Student: The target is an AraC-type arabinose-binding/dimerisation domain-containing protein.

Target sequence: MRWDELRGSREDRPTLMIKKLIRFLGCVVQIHKFAAADREGCFHTHPAWALRVVLWGGYVEETGCGRWRVWFPGRIGIVRPSYEHRIAGLMNGKSSWSLWVRGPKVAPIKLRGY

Starting minibinder: QLLFALGGFVWVLQVDEDGDIGISNVKNWYKYVKSDYNDYKSKLESSKDEPSDEEKKILKALKDALAAAKKIYKEGKKFEKALLQ

Modelled complex:
């Protein structure tokens, strides 16, 4: 499978791999593979409103305001552009896969601690 | 929190303290979080090293999520029983 984007808070490998599936009315339906946890203290925001749905695996996220949340297959969430987080841990050391429905880009991605 | 039935499953709609919206299948929430908590706990207990501060925070997040999942699971069972009457 060819990935369209690779992103990372790590020097040795990407933490997030993105495949774009469908482009419709300014929205982009994507597959996200979290292949590794983000480094401690490395947070990011998002360029758009998005819907996230965990498909397989699962992860624990740390938000920019210090909250810790568990994501598991079937959990659905709305992501606002200002939502700051990192993937702190992958469940069972395995990749976590999500469906990501990204809206039109309205903000730059802000990085903290990179 | 709001419980509702869809597609033969009980779901919960939640708005957290920050206003973030989430929807979860109540049975899957309990199932996956229980498994993930037990596996992570076993991993840390089998290690000779003391858990890092980050590992402790991850374990606490899983433990808290499991407690919440148990509570919602029990509420979901009551909701489901009420629908069948």
């Amino acid at each position: 499978m060819r990935w369209d984007e690779l992103r990372g808070s790590r020097e040795d490998r990407p933490t997030l791999m993105i495949k774009k599936l469908i482009r419709f009315l300014g929205c982009v339906v994507q597959i996200h593979k979290f292949a590794a946890a983000d480094r401690e203290g490395c947070f990011h925001t998002h360029p758009a409103w998005a819907l996230r749905v965990v498909l397989w695996g699962g992860y624990v996220e740390e938000t920019g305001c210090g909250r810790w949340r568990v994501w598991f297959p079937g959990r659905i969430g709305i992501v606002r552009p200002s939502y700051e987080h990192r993937i702190a841990g992958l469940m069972n050391g395995k990749s976590s896969w999500s469906l990501w429905v990204r809206g039109p880009k309205v903000a730059p991605i802000k990085l903290r601690g990179y | 929190q709001l419980l509702f039935a869809l597609g033969g499953f009980v779901w919960v709609l939640q708005v957290d303290e920050d206003g973030d919206i989430g929807i979860s299948n109540v049975k899957n929430w309990y199932k996956y979080v229980k498994s993930d908590y037990n596996d992570y706990k076993s991993k840390l207990e089998s290690s000779k090293d003391e858990p890092s501060d980050e590992e402790k925070k991850i374990l606490k997040a899983l433990k808290d999520a499991l407690a919440a999942a148990k509570k919602i699971y029990k509420e979901g069972k009551k909701f489901e029983k009420a629908l069948l009457q």

Tutor: All structures and effects here are predicted by a model, with no binding measured.

Student: The first round changes binder Gly22 to Pro, in a strand grazing target Ile76. Which binds more strongly, variant or start?

Tutor: The start, by a wide predicted margin. The variant has no reliable placement. Proline lacks a backbone NH and probably distorts the strand that pairs with the target.

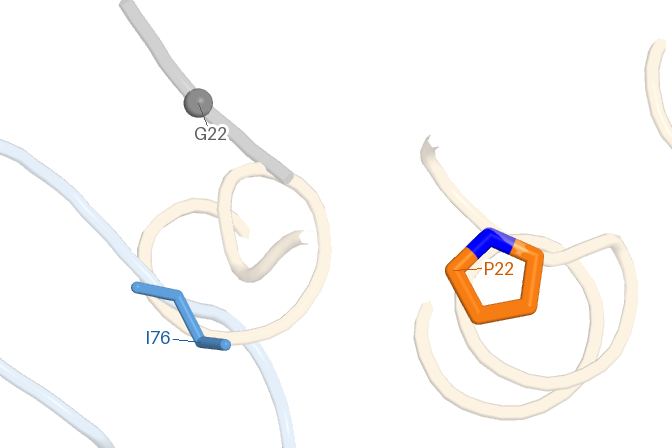
Gly22 to Pro, overlaid on the earlier pose near target Ile76, with old side chains gray, new ones orange and target residues blue. Throughout, dashed lines are the polar contacts of just the one model drawn; the text goes by what most predictions agree on, which may be fewer bonds.

Student: Binder Leu84, in the second helix, has no steady target contact. Does Leu84 to Asn lose affinity?

Tutor: Yes, predicted affinity falls sharply, and the pose becomes uncertain. Contacts don't explain this; perhaps leucine supports the binder's fold.

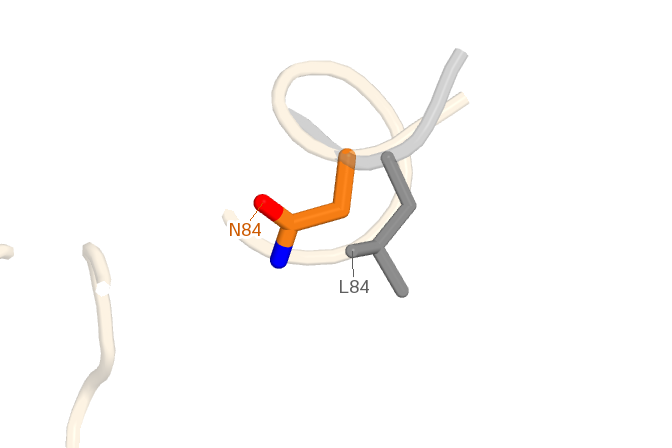
Leu84 to Asn, overlaid on the earlier pose, with no target residue nearby.

Student: How would binding shift with Trp29 to Arg, Glu55 to Gln and Leu84 to Asn? Of these helical residues, only Trp29 steadily touches the target, at Phe72.

Tutor: It would likely weaken greatly, with no dependable pose. Asn84 does that alone, so the other mutations can't be judged.

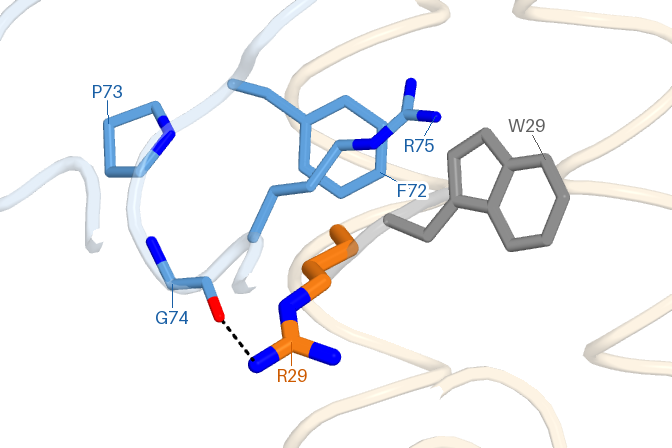
Trp29 to Arg beside target Phe72, Pro73, Gly74 and Arg75.

Student: Is Ala68 to Glu tolerated? This second-helix position makes no lasting target contact.

Tutor: Yes, predicted affinity even improves, making this the working design. Glu68 makes no lasting contact either, so the interface offers no explanation.

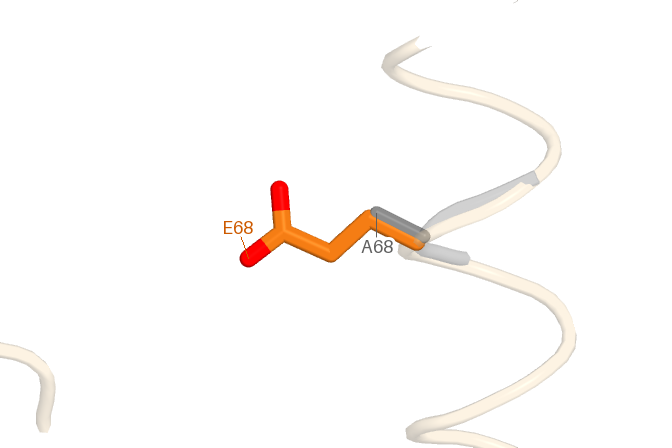
Ala68 to Glu, with no target residue nearby.

Student: Next come Asp36 to Arg, Glu54 to Tyr and Ala65 to Gln. Asp36 touches target Met91, Glu54 pairs with target Arg86 near Glu40, and Ala65 meets target Val70. Better or worse?

Tutor: Much worse, the model predicts. Arg36 meets target Phe72, Tyr54 meets target Trp68 and Gly89, and Gln65 hydrogen-bonds to target Val70's backbone. But the binder shifts, losing its backbone bond to target Ile76 and salt bridges to Arg80 and Arg86. No single mutation can be blamed.

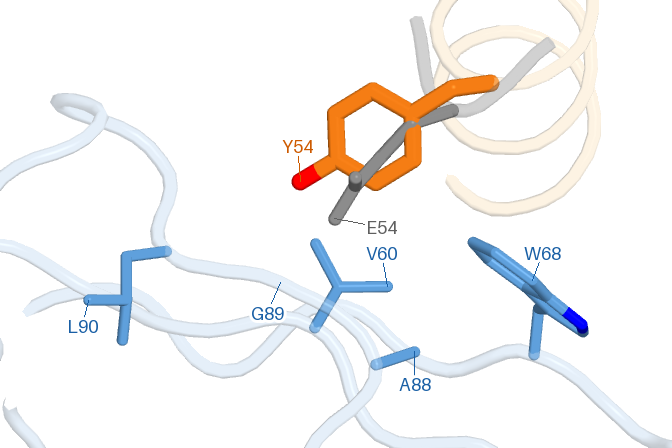
Glu54 to Tyr near target Val60, Trp68 and Gly89, with the old binder overlaid on the new pose.

Student: Binder Leu62 nestles against target Val60, Val70 and Met91. How does Leu62 to Trp rank against the working design?

Tutor: The working design is predicted to bind far more strongly. Tryptophan reaches the same three residues, but may be too bulky to fit them well.

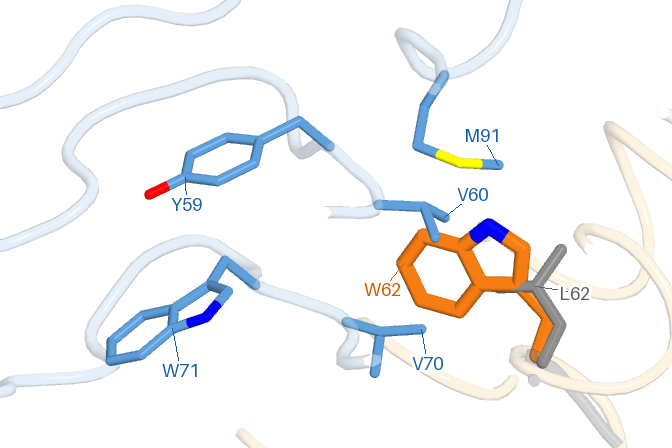
Leu62 to Trp among target Val60, Val70 and Met91.

Student: Does combining Glu17 to Gly, Ser24 to Asn and Asp39 to Lys cost affinity? They respectively pair with target Arg67, touch Phe72 and graze Asn92.

Tutor: Yes, the predicted loss is large, and the model can't place the binder confidently. Removing the loop's salt bridge may contribute, though it isn't isolated.

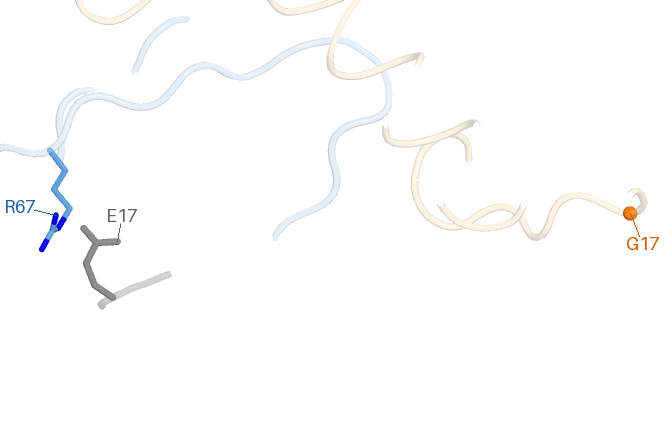
Glu17 to Gly, overlaid on the earlier pose near target Arg67.

Student: Binder Ile21 forms a backbone hydrogen bond with target Ile78. How would Ile21 to Phe shift binding?

Tutor: It would likely weaken a lot. The binder moves, Phe21 holds no steady contact, and binder Tyr32 leaves target Phe72. The ring probably fits poorly where a strand-favoring isoleucine sat.

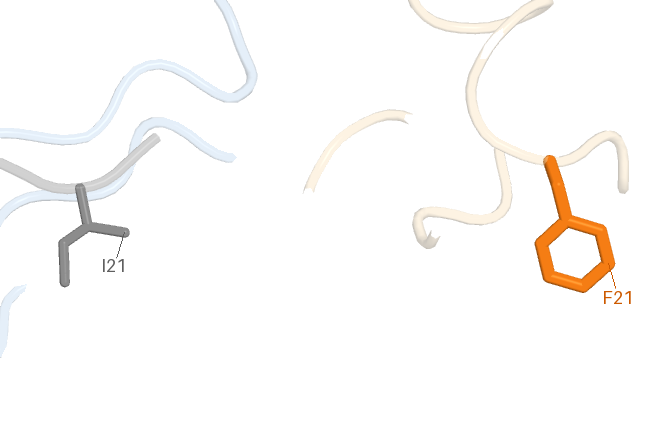
Ile21 to Phe, with the old binder overlaid on the new pose and no target residue nearby.

Student: Are Asp20 to Ala, Ile23 to Glu and Ala61 to Arg tolerated? Asp20 bridges target Arg69 and Arg80, Ile23 bonds to target Ile76's backbone, and Ala61 touches target Trp68.

Tutor: No, predicted affinity collapses, and no convincing pose emerges. Lost salt bridges or charges in nonpolar surroundings could each be responsible.

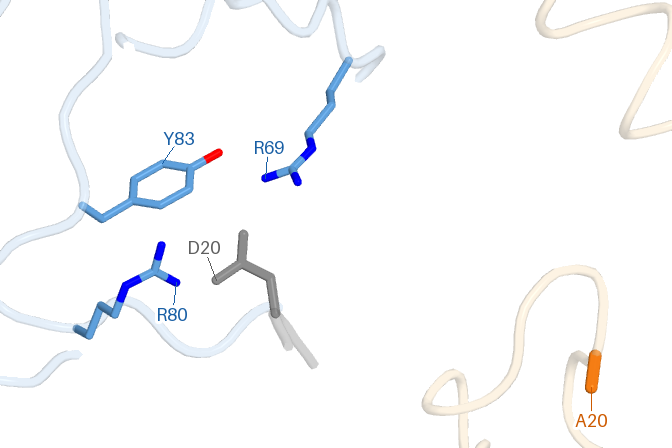
Asp20 to Ala, overlaid on the earlier pose near target Arg69, Arg80 and Tyr83.

Student: Tell me whether Ala65 to Glu, on the helix against target Val70, binds better or worse.

Tutor: Better, by prediction, so it joins Glu68 in the working design. Glu65 keeps the Val70 contact and adds a salt bridge to target Arg75, a plausible source of the gain.

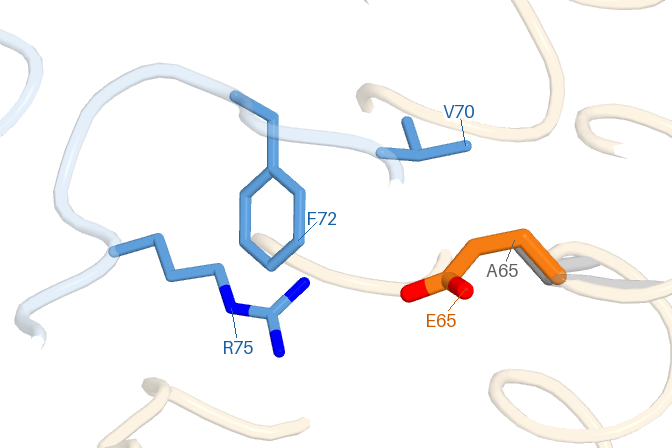
Ala65 to Glu near target Val70, Phe72 and Arg75.

Student: Rank Gly22 to Ser, Lys27 to Ala and Asn28 to Phe together against the working design. Gly22 grazes target Ile76 and Gly77, Lys27 has no steady partner, and Asn28 brushes target Phe72.

Tutor: The variant is predicted stronger, and all three carry forward. Ser22 hydrogen-bonds to target Arg75, Phe28 skims target Phe72 through Gly74, and Ala27 stays unengaged. Binder Asn25 gains a backbone bond to target Gly74, though Glu65's salt bridge and Tyr32's contact with target Phe72 go. Longer strand pairing may help, but the credit can't be divided.

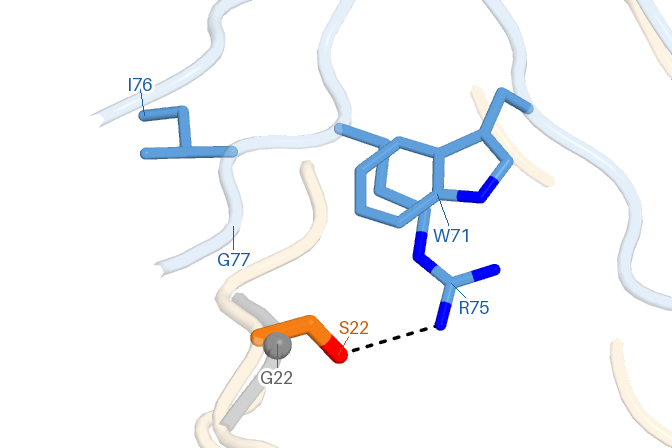
Gly22 to Ser beside target Arg75, Ile76 and Gly77.

Student: Binder Ala61 now only brushes target Val60, Trp68 and Val70. Does Ala61 to Ile lose affinity?

Tutor: No, predicted affinity is about the same, and Ala61 stays. Ile61 presses on target Trp68 while binder Glu54 and Ile58 lose touch with it, apparently an even trade.

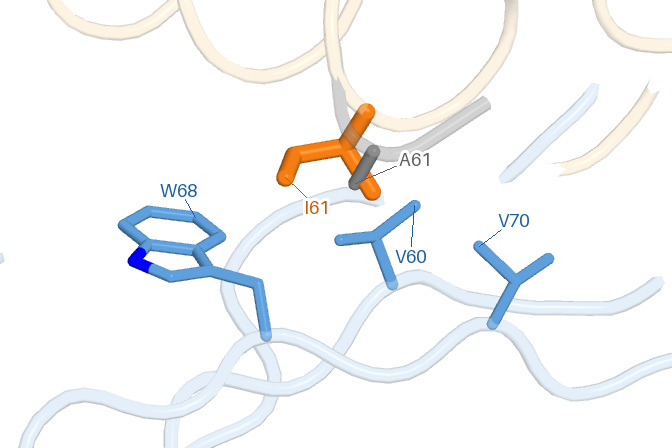
Ala61 to Ile near target Val60, Trp68 and Val70.

Student: How would Trp11 to Phe, Asp36 to Asn and Glu65 to Lys shift binding? Trp11 grazes target Gly74 and Ile76, Asp36 contacts target Met91 and Asn92, and Glu65 touches target Val70.

Tutor: It would likely weaken greatly. Asn36 keeps its contacts, but Phe11 has no steady ones and binder Asn25 loses target Gly74. Lys65 sits near target Arg75, so repulsion is one suspect.

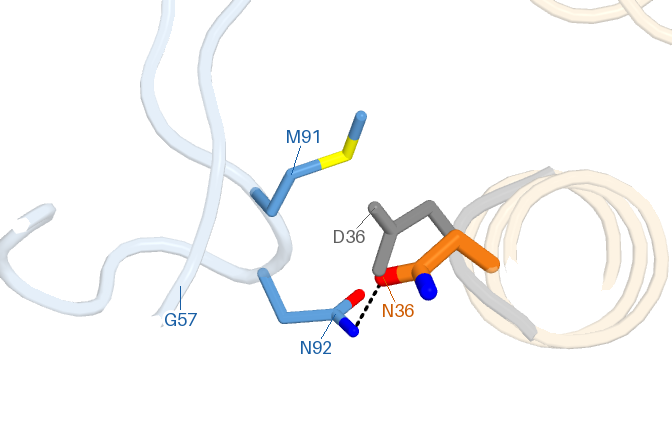
Asp36 to Asn near target Gly57, Met91 and Asn92.

Student: Is Leu62 to Asn tolerated against target Val60, Val70 and Met91?

Tutor: No, predicted affinity drops steeply. Asn62 only skims the valines, and binder Ile58 loses target Val60. Given the tryptophan result, this patch seems to need a medium-sized hydrophobic side chain.

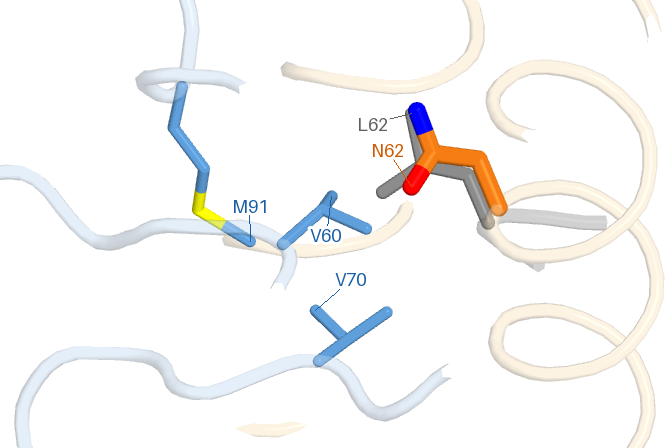
Leu62 to Asn among target Val60, Val70 and Met91.

Student: Better or worse with Glu17 to Leu, Lys57 to Ser and Ile58 to Val? Glu17 pairs with target Arg67, the other two touch target Trp68, and Ile58 also meets target Val60.

Tutor: Far worse in the prediction. The smaller helix residues keep their partners, and Val58 adds target Ala88. However, Leu17 loses target Arg67, and the hydrogen bonds to target Gly74 and Asn92 vanish. Lost charge and looser packing might both matter.

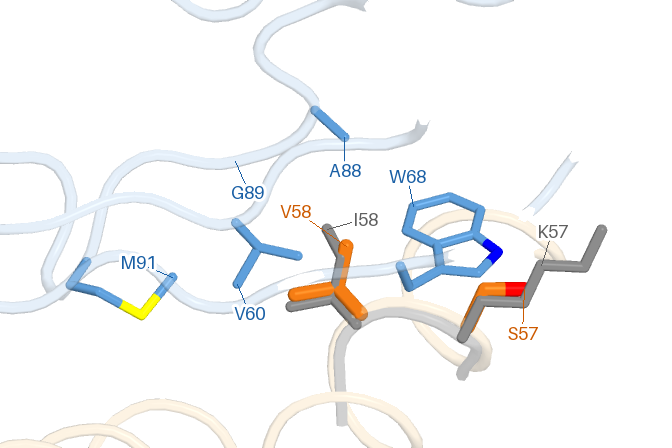
Ile58 to Val and Lys57 to Ser near target Val60, Trp68 and Ala88.

Student: Rank Glu17 to Asp, Trp29 to Leu and Glu54 to Arg together against the working design. Their target partners are Arg67 for Glu17, Phe72 for Trp29, and Trp68 and Arg86 for Glu54.

Tutor: The working design is predicted far stronger. Asp17 and Leu29 keep their partners, while Arg54 bonds to target Ala88's backbone instead. The bonds to target Gly74 and Asn92 again disappear. Reversing the charge near target Arg86 may hurt, but it isn't isolated.

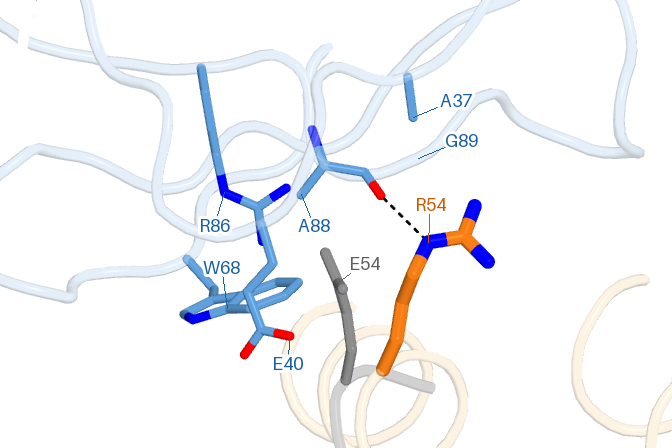
Glu54 to Arg near target Glu40, Trp68, Arg86 and Ala88.

Student: Binder Val33, in the first helix, rests on target Phe72. Does Val33 to Phe lose affinity?

Tutor: Yes, heavily, according to the model. Phe33 meets target Val70 instead, binder Ser24 loses target Phe72, and target Arg75 changes partners. The ring probably crowds this area.

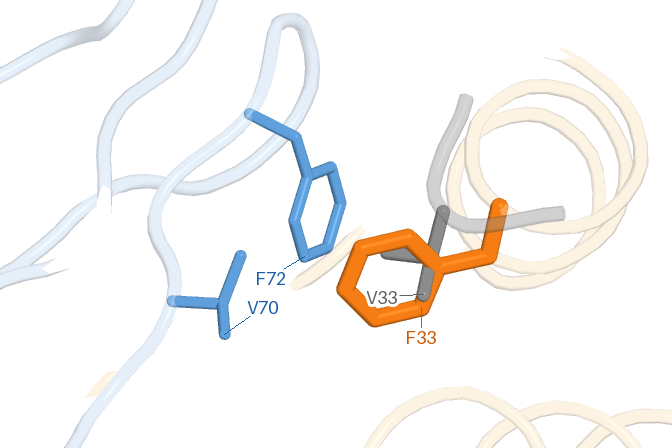
Val33 to Phe near target Val70 and Phe72.

Student: Binder Asp18, in the loop, bridges target Arg67 and Arg69. How would Asp18 to Glu shift binding?

Tutor: It would probably not shift, so Asp18 stays. Glu18 keeps both bridges and adds target Arg80, suggesting that either acid serves.

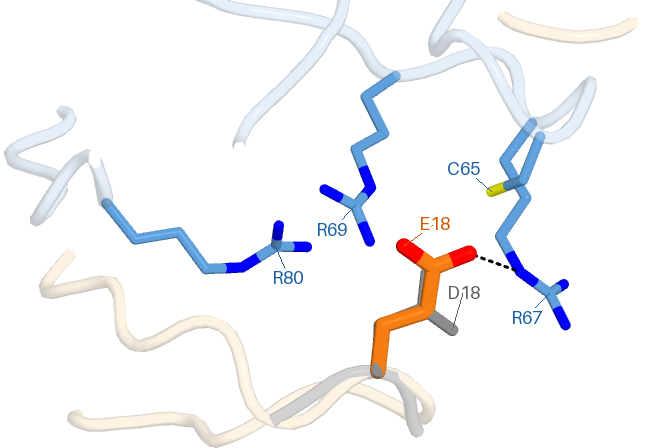
Asp18 to Glu near target Arg67, Arg69 and Arg80.

Student: Which design is best overall?

Tutor: The one carrying Gly22 to Ser, Lys27 to Ala, Asn28 to Phe, Ala65 to Glu and Ala68 to Glu. It is predicted to bind far better than the start, with a confidently modelled interface.

Final sequence: QLLFALGGFVWVLQVDEDGDISISNVAFWYKYVKSDYNDYKSKLESSKDEPSDEEKKILKALKDELAEAKKIYKEGKKFEKALLQ

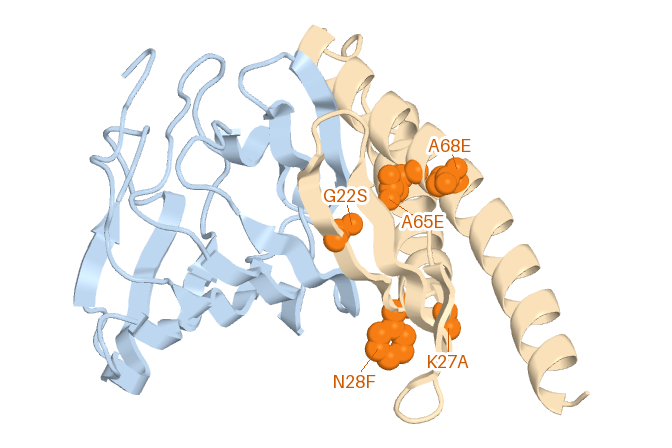
The final complex, target pale blue and binder pale orange, with changed side chains as orange spheres.

Student: What does this target want from a binder?

Tutor: The predictions favor acids at binder positions 16, 17, 18 and 20, facing target Arg67, Arg69 and Arg80, and at 54, facing target Arg86, although most of that evidence is indirect. They also favor a binder strand whose Ile21, Ile23 and Asn25 pair with the backbone of target Ile78, Ile76 and Gly74, with serine at 22 and glutamate at 65 near target Arg75.

Nonpolar contacts seem to need the right size: binder Leu62 and Ile58 on the patch around target Val60, and Val33 beside Trp29 on target Phe72. Away from the interface, the model prefers Glu68 and Leu84 in the binder. It disfavors proline at 22, aromatic bulk at 21, 33 or 62, and asparagine at 62 or 84.